# A nanobody against a cation efflux protein domain

A proline sits in a loop beside a helix, offering a small nonpolar surface among charged neighbours. It belongs to our target, a cation efflux protein cytoplasmic domain-containing protein from Aeromicrobium sp. A1-2.

Target sequence: MLDGVDPALVDEAEIALNDTPGVIGDDSLQLRWIGHQLHAEPSVQVDGTLDLQAAHAIAHEAQDRLCHHVPKLTEVTVHVGPPAAQDG

Starting nanobody: QVQLQESGGGLVQPGGSLRLSCAASGSISYIASDGWYRQDPGKGRELVALIYSSGGIAYAGSVKGRFTISRDNAKNTVYLEMSSLKPEDTAVYYCNADILTSTGRYVFFWGQGTQVTVSS

The two are predicted to dock like this:
């Protein structure tokens, strides 16, 4: 159940992720309250031809922007991968 | 407002080298990232390299090992050192800066572009 998180706040977080240079989209954005603090483990999409070092740099920047842009967000782990092809 | 001025483009033979520069001027509070993109006629603009203020760097696979992005923070200038140039590197190169303004917003600025032509 994710009913404790303001949809506008989720939208702001999604914008911050997608405005990050190098991010081409996101697979999922999960925000949840733990007490009075927000936690997130979003997944972002990057160009699949990037090496791991480049993908990591983009993920780290996305994490930093989320922490600075979203009030009360204190625990962020950004996962990175190619566009979500799913089972493909 | 912010202006980006590119320089260093030109005509070079295959295997040659060029150094692109992009100087930012104007009302700059904080440059969060700099990047280089390139565009062929009839194609979309593609990422070449990114450098974040944190020090993180990303290169497109097609240029890794041949191109180096760097920044001089004191001069608000980003560089692209290009070596082992190939004809497929021919494009208009655009620099880009993502700037955190005094209002807390990130604003993306682009340069005018500089032509790089690799031909014998």
């Amino acid at each position: 159940m994710l009913d404790g998180v303001d949809p506008a706040l989720v939208d702001e977080a999604e914008i911050a992720l997608n405005d990050t240079p190098g991010v081409i989209g996101d697979d999922s954005l999960q925000l949840r309250w733990i007490g009075h603090q927000l936690h997130a483990e979003p997944s972002v999409q990057v160009d699949g031809t990037l090496d791991l070092q480049a993908a990591h740099a983009i993920a780290h920047e996305a994490q930093d922007r989320l922490c600075h842009h979203v009030p009360k967000l204190t625990e962020v782990t950004v996962h990175v991968g190619p566009p979500a092809a799913q089972d493909g | 407002q912010v202006q980006l001025q590119e320089s260093g483009g030109g005509l070079v033979q295959p295997g040659g080298s060029l150094r692109l520069s992009c100087a930012a001027s104007g009302s700059i509070s904080y440059i969060a990232s700099d990047g280089w993109y390139r565009q062929d006629p009839g194609k979309g603009r593609e990422l070449v390299a990114l450098i974040y203020s944190s020090g993180g760097i990303a290169y497109a696979g097609s240029v890794k090992g041949r191109f180096t992005i760097s920044r001089d923070n004191a001069k608000n200038t980003v560089y692209l050192e290009m070596s082992s140039l190939k004809p497929e590197d021919t494009a208009v190169y655009y620099c880009n800066a993502d700037i955190l303004t005094s209002t807390g917003r990130y604003v993306f600025f682009w340069g005018q572009g500089t032509q790089v032509t690799v031909s014998s």

All structures and outcomes here are computed, with each effect judged by comparing modelled interfaces, and nothing is measured. Numbering is sequential along each chain, not by an antibody scheme. Each design is compared with the parent sequence, the best so far. Substitutions are always in the binder.

## CDR2 and the proline loop

What does Y52T/A58T do?

Prediction: It greatly destabilizes the complex, and no reliable pose emerges. In the parent, CDR2's Tyr52 hydrogen-bonds to the backbone of target Pro21 and lies against Pro21, Ala57, Ile58 and Glu61. Binder Ala58 touches target Ala54 and Ile58. Threonine may be too short for the first role or too bulky for the second.

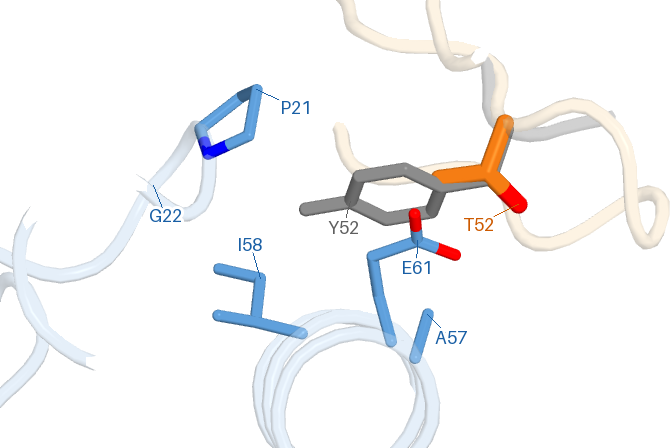
Y52T on the parent's pose near Pro21, Ala57, Ile58 and Glu61, with the old side chain gray, the new orange and target residues blue. Only one of the repeated predictions is pictured each time, with dashes for its possible hydrogen bonds; the text counts only contacts that most of the models share.

How does L50T/Y52F fare?

Prediction: Binding weakens sharply, with no dependable placement. Binder Leu50 also rests on target Pro21. Threonine shortens that nonpolar cover while phenylalanine drops the tyrosine hydroxyl, and either could matter.

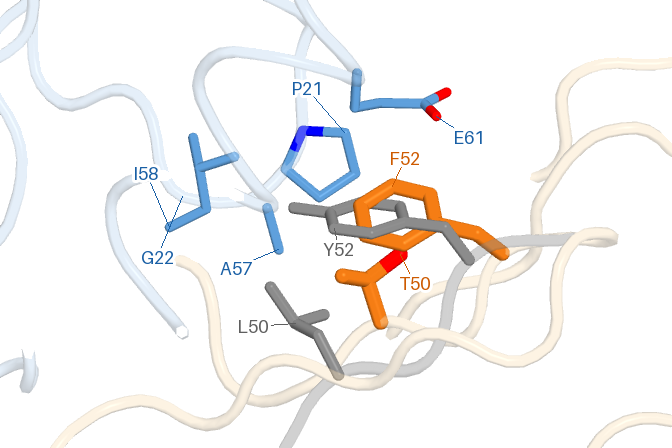
L50T/Y52F near target Pro21, Gly22 and Ile58.

## The edges of the helix contact

What follows from S54D/Y106F?

Prediction: Affinity falls steeply, and the pose is uncertain. Binder Ser54 grazes target Glu61, which might repel an aspartate. CDR3's Tyr106, which lies against target Arg65, also loses its hydroxyl.

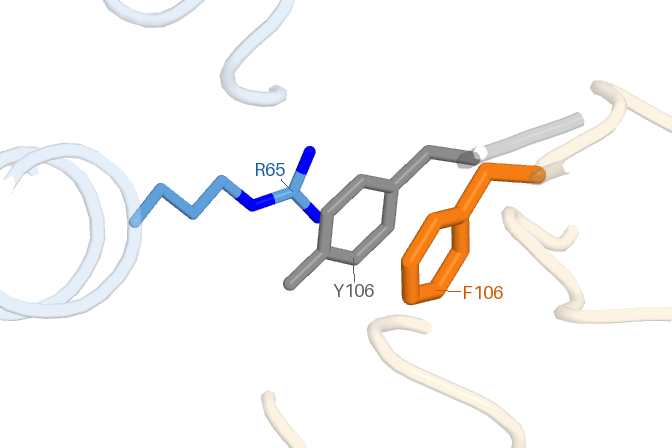
Y106F on the parent's pose beside target Arg65.

And S54T/Y59F?

Prediction: The modelled interaction gets weaker, with no trustworthy pose. Binder Ser54 only brushes target Glu61, as binder Tyr59 does target Leu50 and Ala54. Such light contacts do not explain the loss.

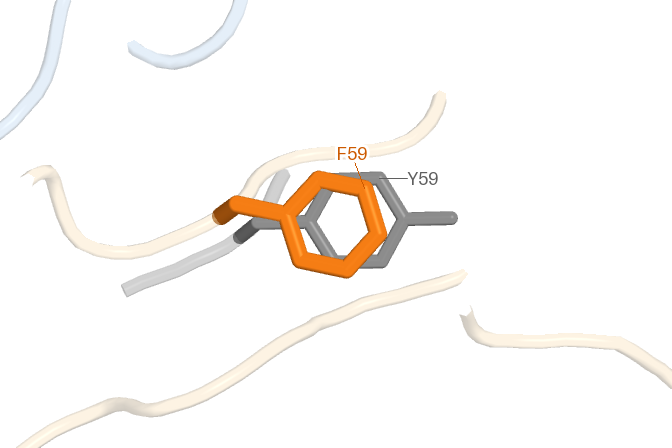
Y59F, with no target residue close enough to draw.

What about A32F/G56R?

Prediction: The complex is strongly destabilized and cannot be placed with confidence. CDR1's Ala32 skims target Glu61 and Arg65, and CDR2's Gly56 skims target Ala57. Both grow much larger, so crowding at either is plausible.

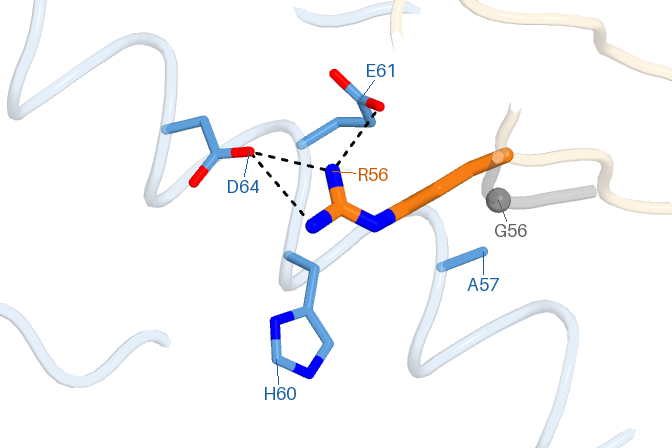
G56R near target Ala57, His60, Glu61 and Asp64.

## Around Pro21 and Arg65

Where does Y52D/D98N/Y106S lead?

Prediction: This should be a far weaker binder, with no settled pose. CDR3's Asp98 touches target Pro21 and forms a salt bridge with Arg65, which neutral asparagine cannot do. The rings at binder positions 52 and 106 go too, so the cause cannot be narrowed down.

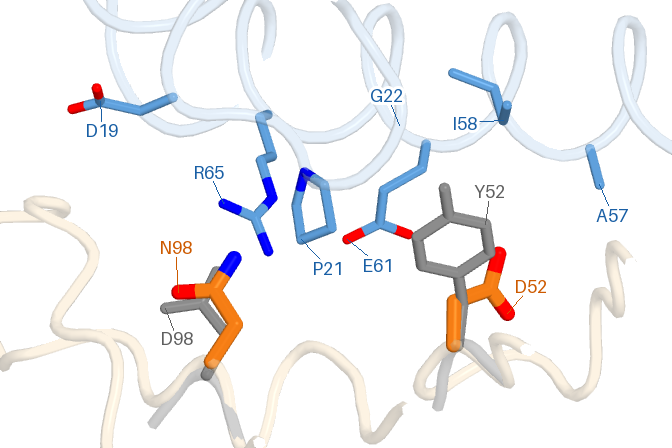
Y52D/D98N on the parent's pose near target Pro21, Glu61 and Arg65.

What happens with Y52D/F108T?

Prediction: Affinity drops heavily, and the docking is unreliable. Binder Tyr52 and Phe108 both cover target Pro21. Small polar replacements probably leave it exposed, and the aspartate brings negative charge toward target Glu61.

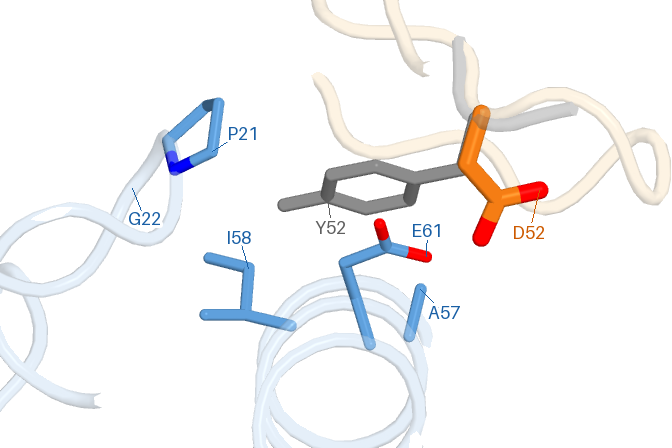
Y52D on the parent's pose near target Pro21, Ile58 and Glu61.

## CDR2 along the helix

How does G56L/S102E compare?

Prediction: Binding strengthens, and this becomes the parent sequence. Where Gly56 hardly reached target Ala57, Leu56 lies against both Ala57 and His60. CDR3's position 102 has no steady contact before or after, so the added nonpolar surface at 56 is the likelier cause, though it is not tested alone.

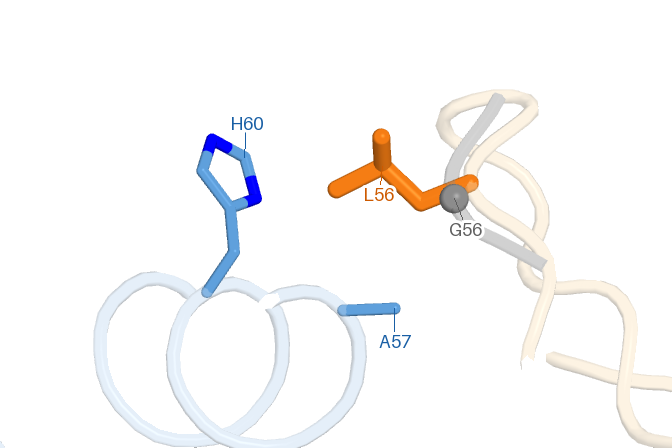
G56L beside target Ala57 and His60.

What does Y52E/A58S bring?

Prediction: The interaction gets much weaker, and no clear pose is found. Glutamate puts an acid where binder Tyr52 met target Pro21, Ile58 and Glu61. Serine adds polarity where binder Ala58 meets target Ala54. Both seem poorly matched to largely nonpolar contacts.

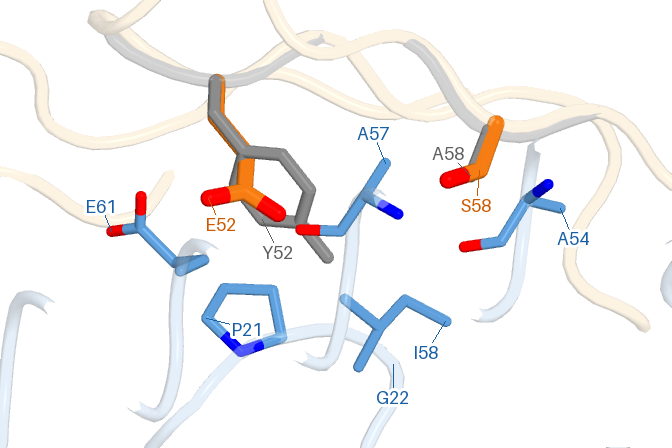
Y52E/A58S on the parent's pose near target Pro21, Ala54, Ile58 and Glu61.

What is the effect of S33F/Y52K?

Prediction: It severely destabilizes the complex, leaving the pose in doubt. Lysine could in principle pair with target Glu61, but it lacks the flat face of Tyr52. CDR1's Ser33, which only grazes target Pro21, may also have no room for a ring.

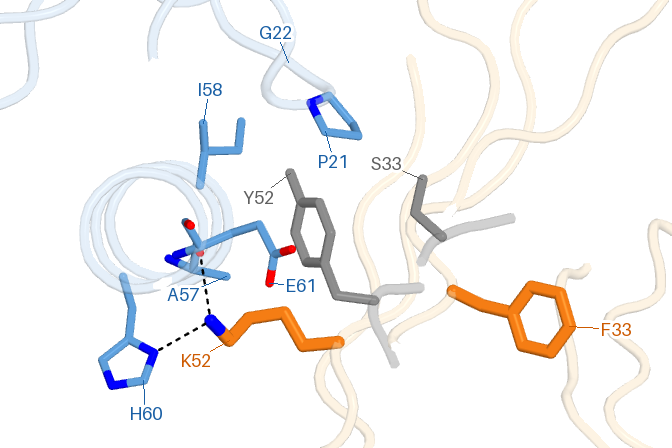
S33F/Y52K near target Pro21, Ile58 and Glu61.

And Y52P/Y106N?

Prediction: Affinity falls a long way, with no credible placement. Proline removes the broad contact of binder Tyr52 and constrains the backbone. Asparagine replaces Tyr106, whose ring in this parent lies against target Arg65 and His69.

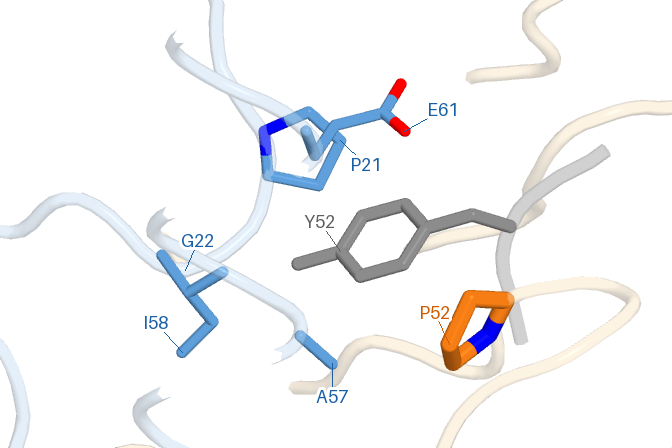
Y52P near target Pro21, Ala57 and Ile58.

How does S54A/A58Y/Y59H do?

Prediction: A much weaker binder is expected, and its position is unresolved. Binder Ser54 now has no steady contact, and Tyr59 only skims target Leu50 and Ala54. Binder Ala58 sits against target Ala54, so a clash from tyrosine there is a reasonable guess.

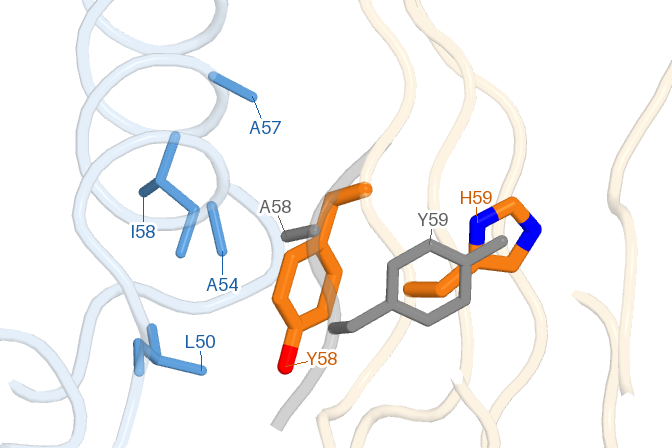
A58Y/Y59H near target Leu50, Ala54, Ala57 and Ile58.

## CDR3 near His69

What comes of L50V/G104Y/Y106F?

Prediction: Binding weakens greatly, without a convincing pose. Valine shortens the reach of binder Leu50 toward target Pro21. In CDR3, Gly104 brushes target His69, and tyrosine there could crowd it or reshape the loop. Tyr106 also loses its hydroxyl by target Arg65 and His69.

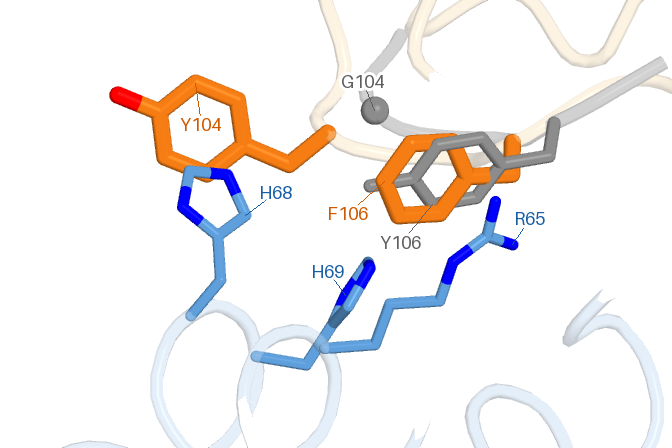
G104Y/Y106F near target Arg65, His68 and His69.

What about A58P/G104Y/Y106F?

Prediction: The complex is again far less stable, its arrangement uncertain. The shared CDR3 pair may explain both losses. However, proline also removes a backbone NH where binder Ala58 meets target Ala54, which could be harmful in itself.

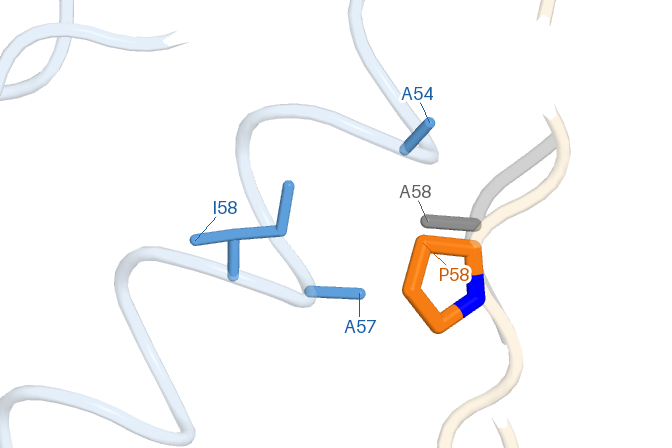
A58P near target Ala54, Ala57 and Ile58.

## From Pro21 to His60

Where does L50S/Y52W/L56G leave us?

Prediction: Affinity falls sharply, and no firm pose appears. Glycine gives up the contact of Leu56 with target Ala57 and His60, and serine strips nonpolar cover from target Pro21. With those changes alongside, we cannot tell whether tryptophan fits at 52.

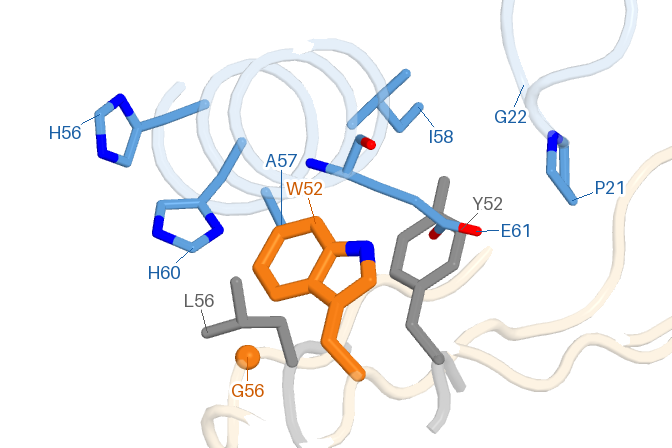
Y52W/L56G near target Pro21, Ala57, Ile58 and His60.

What does Y52F/F108M do?

Prediction: It stabilizes the complex and becomes the parent sequence. Phe52 loses the backbone hydrogen bond but keeps the contacts with target Pro21, Ala57, Ile58 and Glu61. Met108 only grazes Pro21, where Phe108 lay against it. These contacts do not explain the gain, but they suggest the ring at 52 matters more than its hydroxyl. L50T becomes the likelier culprit in L50T/Y52F, although the parent differed.

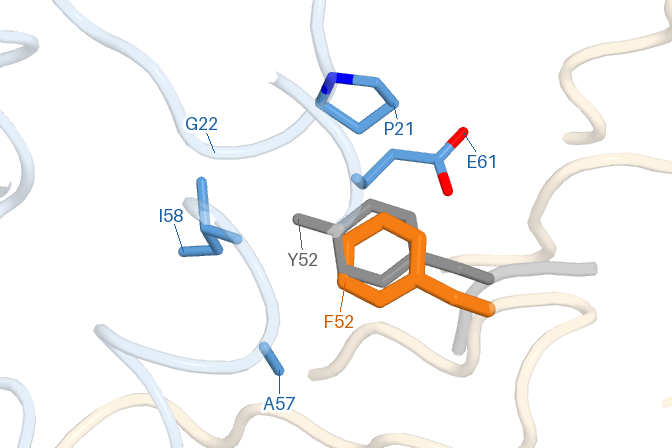
Y52F beside target Pro21, Ala57, Ile58 and Glu61.

How does L56R/I99L/M108H fare?

Prediction: The modelled interaction gets stronger, and all three substitutions carry forward. Arg56 keeps the contact with target Ala57 and His60 and adds a hydrogen bond to His60. His108 lies against target Asp19, while CDR3's position 99 still has no steady contact. Binder Ser33 gains a hydrogen bond to target Arg65, and binder Asp98 trades its packing against Pro21 for packing against Arg65. The added polar contacts may share the credit. Since arginine fits at 56 here, A32F looks more suspect in A32F/G56R.

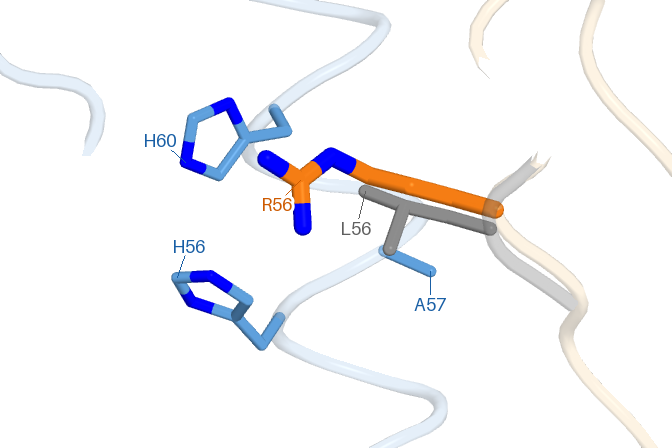
L56R near target His56, Ala57 and His60.

What follows from R56P/L99F?

Prediction: Binding weakens, so the parent sequence stays. Pro56 keeps target Ala57 but loses His60 entirely, while Phe99 makes no steady contact. The hydrogen bonds from binder Ser33 to target Arg65 and from the binder's Ile57 backbone to target Gln53 also vanish. Proline is probably too short and may distort CDR2.

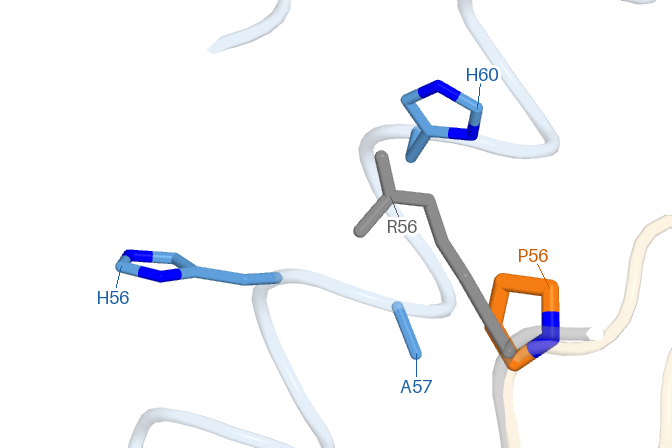
R56P near target His56, Ala57 and His60.

## The whole interface

The best design carries Y52F/G56R/I99L/S102E/F108H. It is expected to be a far stronger binder than the starting nanobody, though its modelled interface is only moderately certain.

Final sequence: QVQLQESGGGLVQPGGSLRLSCAASGSISYIASDGWYRQDPGKGRELVALIFSSGRIAYAGSVKGRFTISRDNAKNTVYLEMSSLKPEDTAVYYCNADLLTETGRYVHFWGQGTQVTVSS

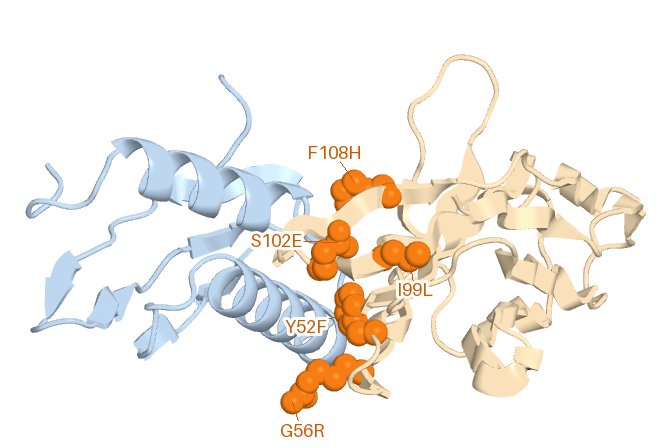
The final complex, target pale blue and binder pale orange, with side chains that differ from the start as orange spheres.

What does this target want? The predictions favor a nonpolar CDR2 core, with Leu50 and a phenylalanine or tyrosine at 52 over target Pro21 and Ile58, and a small Ala58 against target Ala54. At 56 they favor a side chain long enough to reach target His60, such as leucine or arginine.

Around that core, the favored design meets target Arg65 with Ser33, acidic Asp98 and aromatic Tyr106. It forms salt bridges from framework Lys64 to target Asp51 and from CDR3's Arg105 to target Glu12. Its Leu100 and His108 rest against target His68 and Asp19, respectively.

The predictions disfavor small or charged residues at 52, shorter ones at 50, proline in CDR2, added bulk at 32, 33, 58 or 104, and replacing Tyr106. Every design changes several positions at once, so these are patterns, not isolated effects.